# Nanobody design against a gamma-butyrobetaine hydroxylase-like domain

The target is a gamma-butyrobetaine hydroxylase-like N-terminal domain-containing protein from Planctomycetota.

Target sequence: MSASPIDIRALRDESRFEFVWPGGETTTLPFRFLRGRCPCANCVSENTGERLVGPEDVPADIAPVSLDTAGNYALKIGWSDNHDTGLFTWTYLKQLAHEHSQNQ

Starting nanobody, numbered sequentially like the target: QVQLVESGGGLVQTGGSLRLSCAASGRTSSIHSIGWFRQAPGKEREFVSSIITKMNITFYANSVKGRFTISRDNAKNTVYLQMNSLKAEDTAVYYCAALLSSSGDLYNDKYYDYWGQGTQVTVSS

Computed backbone of the complex, before any changes:
């Protein structure tokens, strides 16, 4: 089930998103971590599946400057490095948030 | 065409609260987000907060985080700015503005397409 969050906050001074999911769970994703996990064809090779742009390649001060939803299943983020080609499904965002919390 | 009308400004003592309203009319379905900006005398207009109308996605300037809350009443096509713990430096004319483009920079006032006439907020000690 890929239900959308009920709230999203962009916390620029802390360089992270906060998500509140149905049922009340809250998750956090740093901007740089999320940008470095962009799933688009410029960031992940269509031919090999290899990640071409990872967190270490992203500017330290990366921040979102625009957001939109894609249907009812994904978030489109425009980044301060002018990258806006990735769609982040709610399932992927939740997966990444749990992955991030495990690596703390 | 979109029209925006701010209300709720006034005089309040330091530590006090005010709630600003931004009522939208006209082609409101074309609005991607509503933002609040403020301008004090002799200063540049600065971003305060914004909300995306399709979903509760909110943004705050660092100077107001924790004190101000933006919200929307979908039934009334109205966006609110609840301002708590007001300080003298919050004194300004507050403007609401509508951004139509989903790719526009939410923090940059030159991307906003329609503007209200402003409401004065004065915080006295």
């Amino acid at each position: 089930m890929s239900a959308s969050p009920i709230d999203i906050r962009a916390l620029r001074d802390e360089s992270r998103f906060e998500f509140v999911w149905p049922g009340g769970e809250t998750t956090t994703l740093p901007f740089r971590f999320l940008r470095g996990r962009c799933p688009c064809a410029n960031c992940v090779s269509e031919n090999t599946g290899e990640r071409l742009v990872g967190p270490e390649d992203v500017p330290a001060d990366i921040a979102p400057v625009s957001l939109d939803t894609a249907g009812n299943y994904a978030l489109k983020i425009g980044w301060s490095d002018n990258h806006d080609t990735g769609l982040f499904t709610w399932t992927y965002l939740k997966q990444l948030a749990h992955e991030h919390s495990q690596n703390q | 065409q979109v029209q925006l009308v701010e209300s709720g400004g006034g005089l309040v003592q330091t530590g006090g609260s005010l709630r600003l309203s931004c009522a939208a009319s006209g082609r409101t379905s074309s609005i991607h987000s509503i933002g609040w900006f403020r301008q004090a005398p002799g200063k540049e207009r600065e971003f305060v907060s914004s909300i995306i109308t399709k979903m509760n996605i909110t943004f705050y300037a660092n100077s107001v985080k924790g004190r101000f809350t933006i919200s929307r009443d979908n039934a009334k096509n109205t966006v609110y700015l609840q301002m708590n713990s007001l300080k003298a430096e919050d004194t300004a004319v507050y403007y609401c503005a509508a951004l139509l483009s989903s790719s526009g920079d939410l923090y940059n006032d030159k991307y906003y397409d329609y503007w209200g006439q402003g409401t004065q907020v004065t915080v006295s000690s």

All structures and binding effects here are computed estimates, untested by experiment.

1. Against the starting design, our first incumbent, N56T, F59Y and S102T together compute as strongly negative for binding. In the incumbent's CDR2, N56 hydrogen-bonds to target D7 and pairs backbones with target I8, while F59 rests on target A10 and L67. In CDR3, S102 hydrogen-bonds to target D68. The candidate cannot be placed reliably, and no single mutation can be blamed.

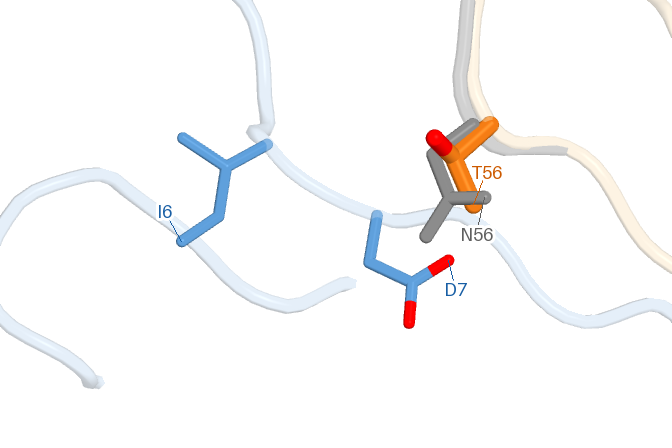
N56T beside target I6 and D7, with the old side chain gray, the new one orange and target residues blue. Each close-up shows one of several predicted models, with close polar atoms joined by dashes; a bond that most other predictions lack is treated as absent in the text.

2. Modelled with the target, the L106V candidate seems a stronger binder. This CDR3 residue keeps its backbone hydrogen bond to target V65 but gives up its side-chain contact there. Valine favors an extended backbone and may steady the pairing, though the contacts alone do not explain the gain. L106V is carried forward in the new incumbent.

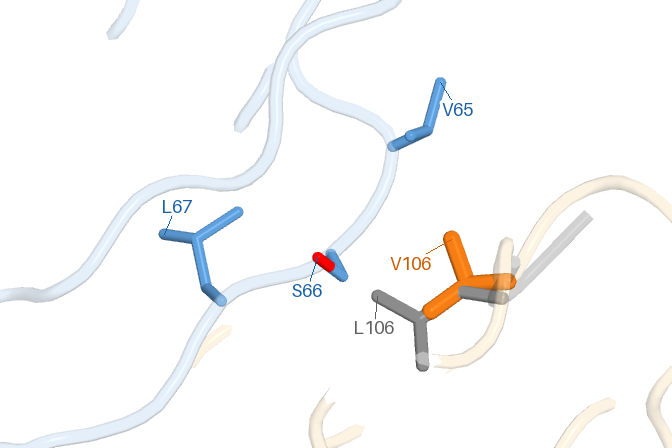
L106V with target V65, S66 and L67.

3. With M55R, the candidate is predicted to bind far more weakly than the incumbent. CDR2's M55 lies against a hydrophobic patch of target P5, I8 and W90. Arginine turns instead to hydrogen-bond with target T69, N72 and the G71 backbone, and binder K54 loses its salt bridge to target D68. In this setting, the polar bonds apparently cannot repay what is lost.

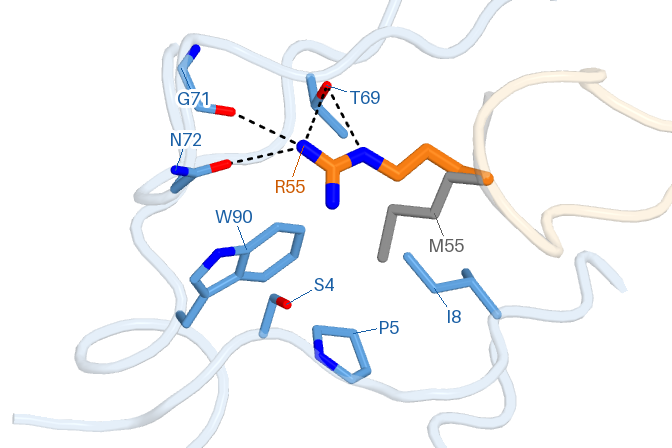
M55R among target P5, I8, T69, G71, N72 and W90.

4. For T58S, predicted affinity falls below the incumbent's. Both residues form backbone hydrogen bonds with I8 and A10, along a target strand, so the contacts do not explain the drop. Threonine's preference for strands may help here, but that is conjecture.

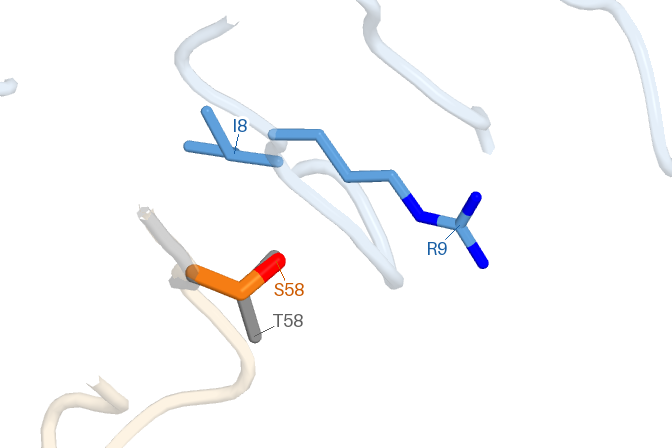
T58S next to target I8 and R9.

5. Combining K54G, I57V and V106E computes as a large loss for binding. Glycine removes the salt bridge to target D68. The shorter V57 still touches target I8 but no longer L67, while E106 keeps the backbone bond to target V65. Binder M55 also shifts from target P5 and W90 toward D68 and T69, and binder H32 leaves D68. Reduced hydrophobic coverage plausibly contributes, but the effects cannot be separated.

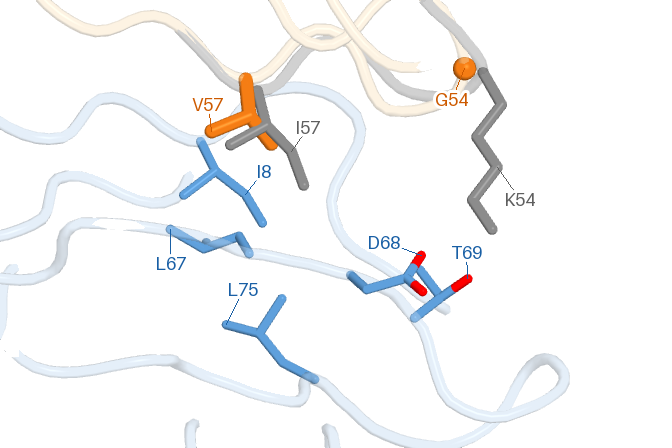
I57V and K54G with target I8, L67, D68 and T69.

6. The candidate carrying I52M, T58Q and D105M appears a much weaker binder in the model. In the incumbent, I52 touches target L67, T58 pairs with the target strand, and D105 lies against target V65. All the replacements are longer and more flexible, which might disturb a close fit, but there is no dependable complex in which to check.

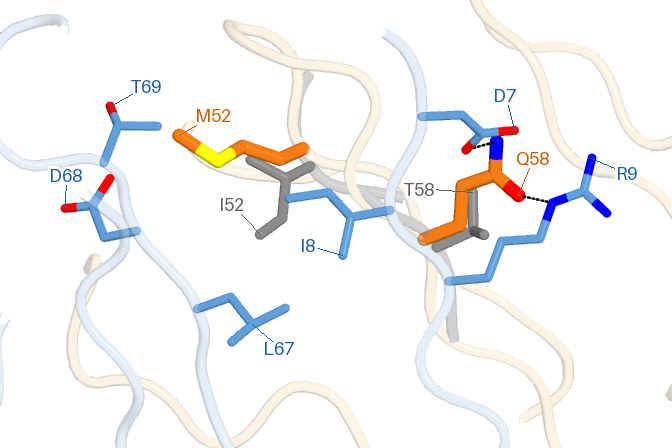
T58Q and I52M near target I8, R9 and L67.

7. Next, S102G versus the incumbent: predicted binding is far weaker. Serine sits against target D68, whereas glycine only grazes the target's S66–D68 stretch. Binder H32 trades its packing against D68 for a hydrogen bond, and binder K54 loses its salt bridge. Even a small side chain may help organize its neighbors, and glycine may also loosen CDR3.

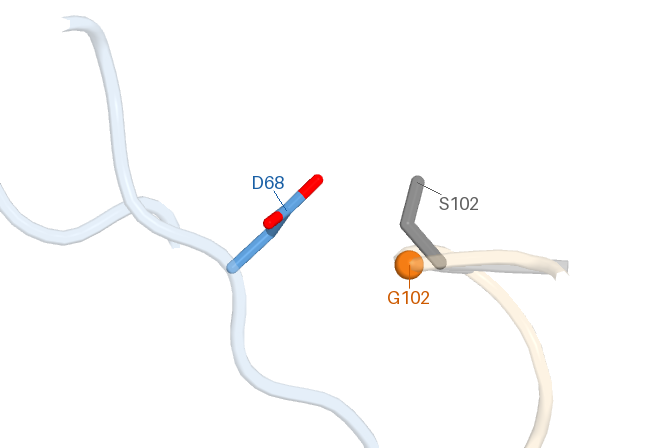
S102G beside target D68.

8. With T58D, F59W and S102H, computed affinity is greatly diminished. The model finds no trustworthy arrangement to replace the incumbent's contacts with target I8, A10, L67 and D68. Aspartate is generally a poor strand former, and the other mutations add bulk at occupied sites, so several explanations remain open.

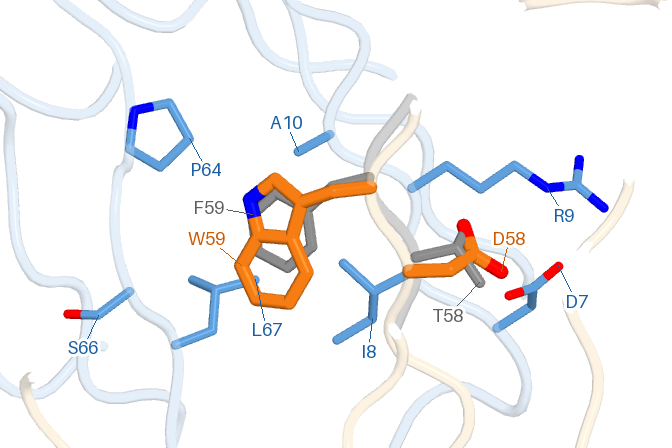
T58D and F59W around target I8, A10, P64 and L67.

9. D105L, compared with the incumbent, computes as strongly unfavorable for binding. Binder D105 touches target V65, so leucine might look a natural partner, yet the candidate has no reliable binding position. Aspartate may instead help shape CDR3 or keep its surface hydrated. A hydrophobic neighbor does not always call for a hydrophobic residue.

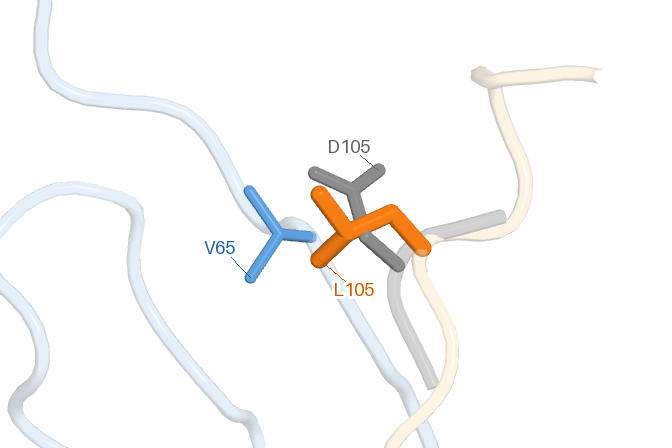
D105L beside target V65.

10. Modelled in the complex, the candidate with M55R, I57Y and T58S seems a stronger binder. Y57 gives up isoleucine's contact with target L67, but lies against target D7 and I8 and hydrogen-bonds to the target P5 backbone. R55 only brushes the target, and S58 preserves the strand pairing. Binder F59 spreads onto target P64, V65 and S66, although salt bridges vanish from binder K54 to target D68 and from binder K65 to target D13 and E14. M55R and T58S each lost alone, so context matters. Tyrosine may compensate by taking over near P5, but it is not tested separately. All three mutations enter the incumbent.

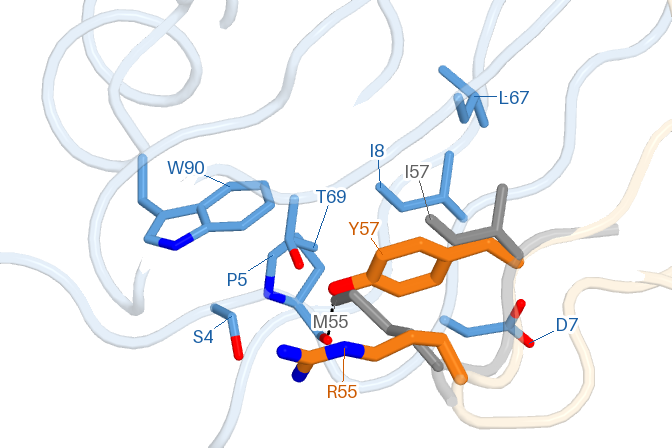
I57Y and M55R with target S4, P5, D7, I8 and W90.

11. Set against this incumbent, F59L is predicted to bind far more weakly. Phenylalanine bridges target A10 and the P64–L67 stretch, and with leucine the model cannot settle on a complex. Hydrophobicity alone is evidently insufficient here, and shape probably matters too.

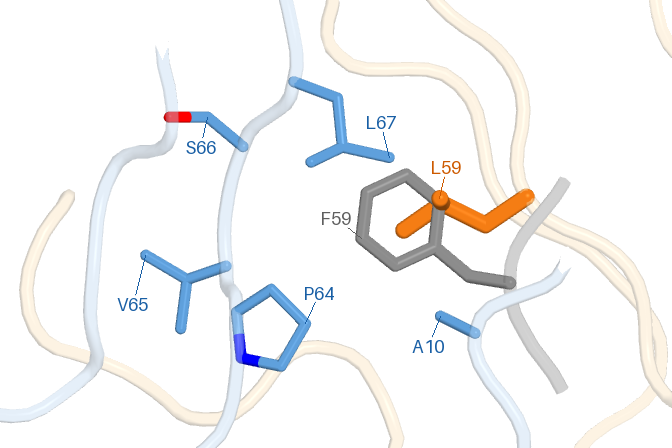
F59L with target A10, P64, V65, S66 and L67.

12. For N56R, Y57I and D105N together, predicted affinity drops sharply. R56 merely skims the target, losing asparagine's hydrogen bond to D7 and the backbone pairing with I8. I57 regains target L67 but forfeits the bond to target P5, and binder F59 retreats from target P64–S66. N105 still touches target V65. The visible damage centers on CDR2, though no mutation is isolated.

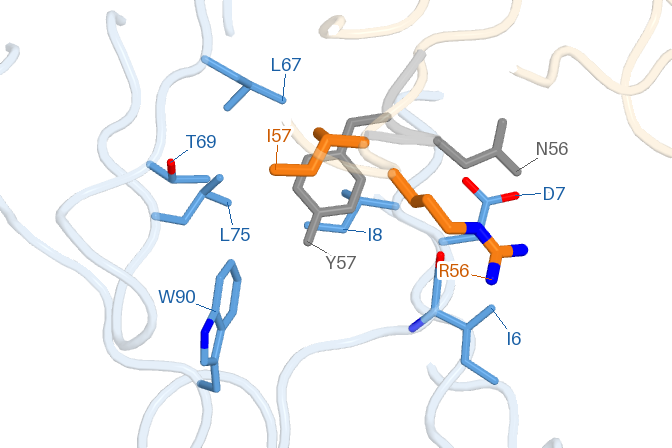
Y57I and N56R near target I6, D7, I8 and L67.

13. K110A computes as essentially neutral for binding. Neither lysine nor alanine at this CDR3 position makes lasting contact with the target, which fits the result. The incumbent stays, keeping K110.

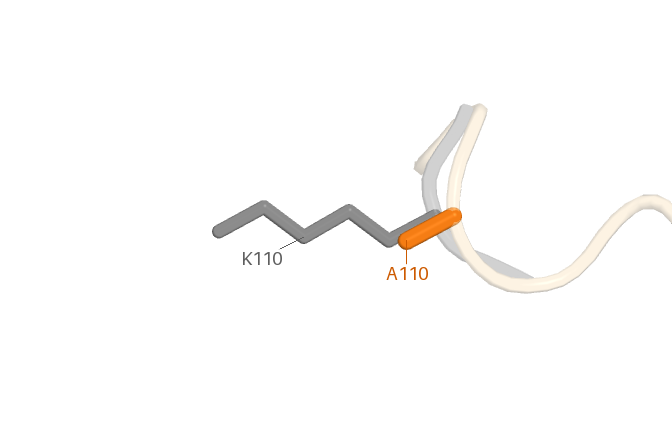
K110A, with no target residue close enough to draw.

14. The candidate with I52L, F59I and Y111E appears a stronger binder when modelled with the target. L52 keeps the contact with target L67. I59 covers target A10 and V65–L67 but lets go of P64, and position 111 stays off the interface. Binder Y57 now reaches target T69 and L75, and binder S58 adds a hydrogen bond to the target I8 backbone, while binder S102 loses one to target D68. CDR2 may be seating more snugly. Isoleucine's success after leucine's failure at 59 could reflect its different branching or the accompanying mutations. All three are carried forward.

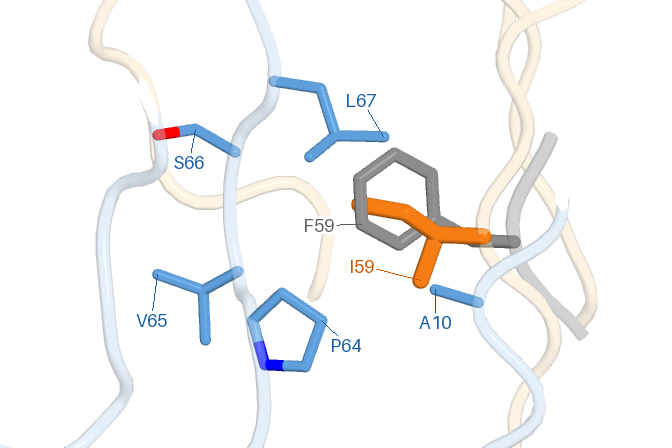
F59I against target A10, P64, V65, S66 and L67.

15. With L52I, N56G and I59N, predicted binding is far weaker than the incumbent's, and no credible complex emerges. Isoleucine at 52 served in earlier incumbents, so suspicion falls more on the others. Glycine cannot reproduce asparagine's side-chain bond to target D7, and N59 would put a polar amide against hydrophobic target A10, V65 and L67.

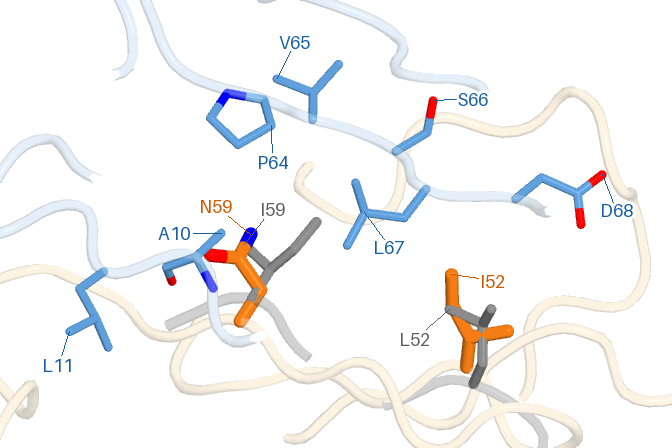
I59N and L52I laid onto the earlier design's pose, near target A10, V65 and L67.

16. Under S102A, G104I and D105V, computed affinity is severely reduced. In the incumbent, S102 touches target D68, G104 just brushes target V65 and S66, and D105 meets V65. The candidate's placement is too uncertain to read. Swapping these small or polar residues for hydrophobic ones may distort or crowd CDR3.

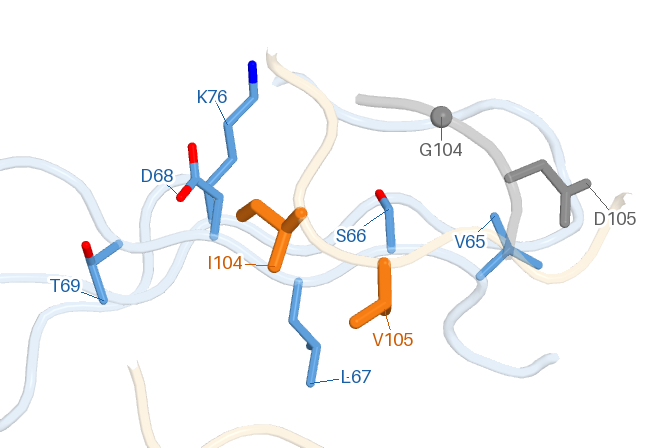
G104I and D105V laid onto the earlier design's pose, near target V65–D68.

17. N56F alone computes as strongly negative for binding, leaving no convincing complex. Asparagine lies against target D7 and hydrogen-bonds to it, while its backbone pairs with target I8. Phenylalanine offers bulk without a side-chain hydrogen-bond donor. The candidates with threonine, arginine or glycine here also lost, albeit with other mutations, suggesting that asparagine's particular size and polarity matter.

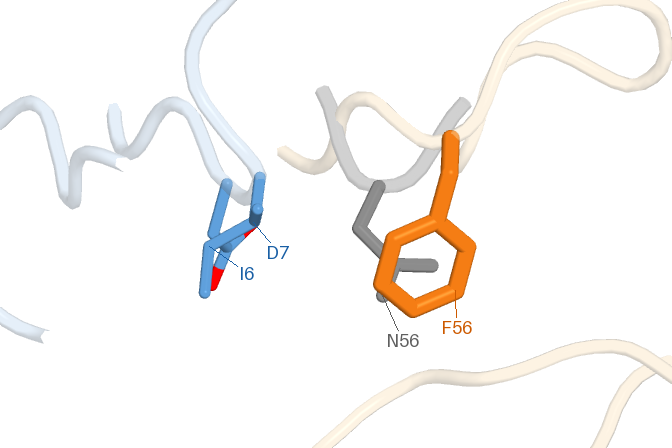
N56F beside target I6 and D7.

18. In the model, the candidate with H32R, Y57K and S58M seems a much weaker binder. In the incumbent, CDR1's H32 touches target D68, S58 bonds along the target strand, and Y57 contacts target P5, D7, I8, T69, L75 and W90. Lysine would replace that broad ring with a flexible, charged chain, a plausible cost. Without a reliable complex, however, the cause stays unresolved.

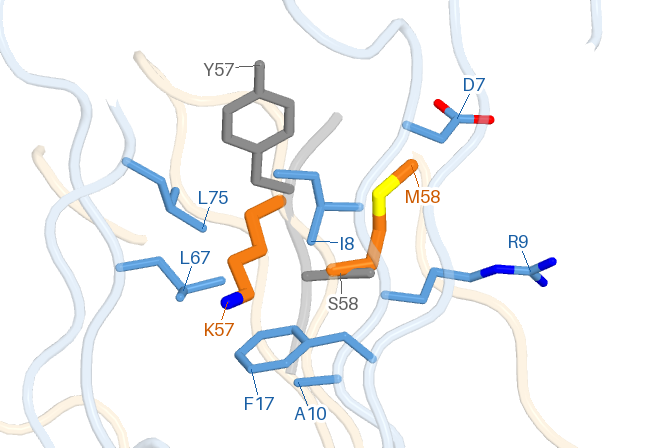
Y57K and S58M laid onto the earlier design's pose, near target D7, I8, A10, L67 and L75.

The best design overall is candidate 14, carrying I52L, M55R, I57Y, T58S, F59I, L106V and Y111E. Its interface is modelled with confidence, and it is predicted to bind far better than the starting nanobody.

Final sequence: QVQLVESGGGLVQTGGSLRLSCAASGRTSSIHSIGWFRQAPGKEREFVSSILTKRNYSIYANSVKGRFTISRDNAKNTVYLQMNSLKAEDTAVYYCAALLSSSGDVYNDKEYDYWGQGTQVTVSS

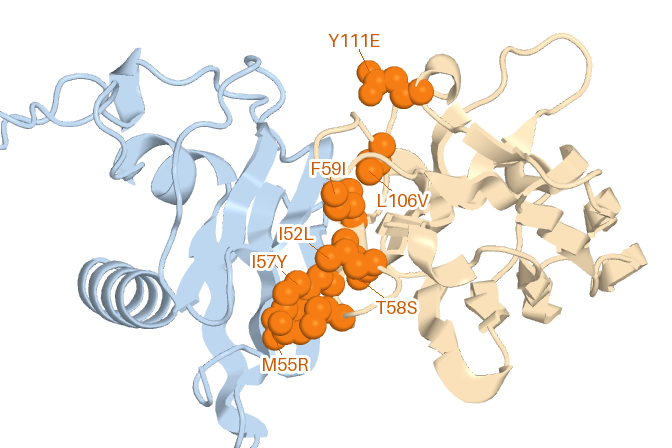
The whole final complex, with the target pale blue, the binder pale orange and side chains that differ from the start as orange spheres.

The predictions favor a binder that pairs its backbone with the target's strands. Binder N56, S58 and the framework residue Y60 run along target I8, A10 and R12, while binder V106 pairs with target V65. Position 56 appears to need asparagine, facing target D7. Position 58 accepts threonine or serine depending on its neighbors, and valine is preferred to leucine at 106.

Between those strands, the models favor closely fitted, largely hydrophobic side chains: leucine or isoleucine at binder 52 against target L67, tyrosine at 57 reaching target I8, L75 and W90, and isoleucine or phenylalanine at 59 over target A10 and L67. Around this core, binder H32 and S102 meet target D68, binder D105 touches target V65, and binder Y107 hydrogen-bonds to target R12. Binder R55 hydrogen-bonds to target S4 in the final model, but appears only in successful designs that also have Y57.

The predictions argue against phenylalanine at binder 56, leucine at 59 or 105, glycine at 102, and sacrificing hydrophobic coverage for polar contacts alone. They do not require the starting salt bridges, and they reward judging neighboring CDR2 mutations together.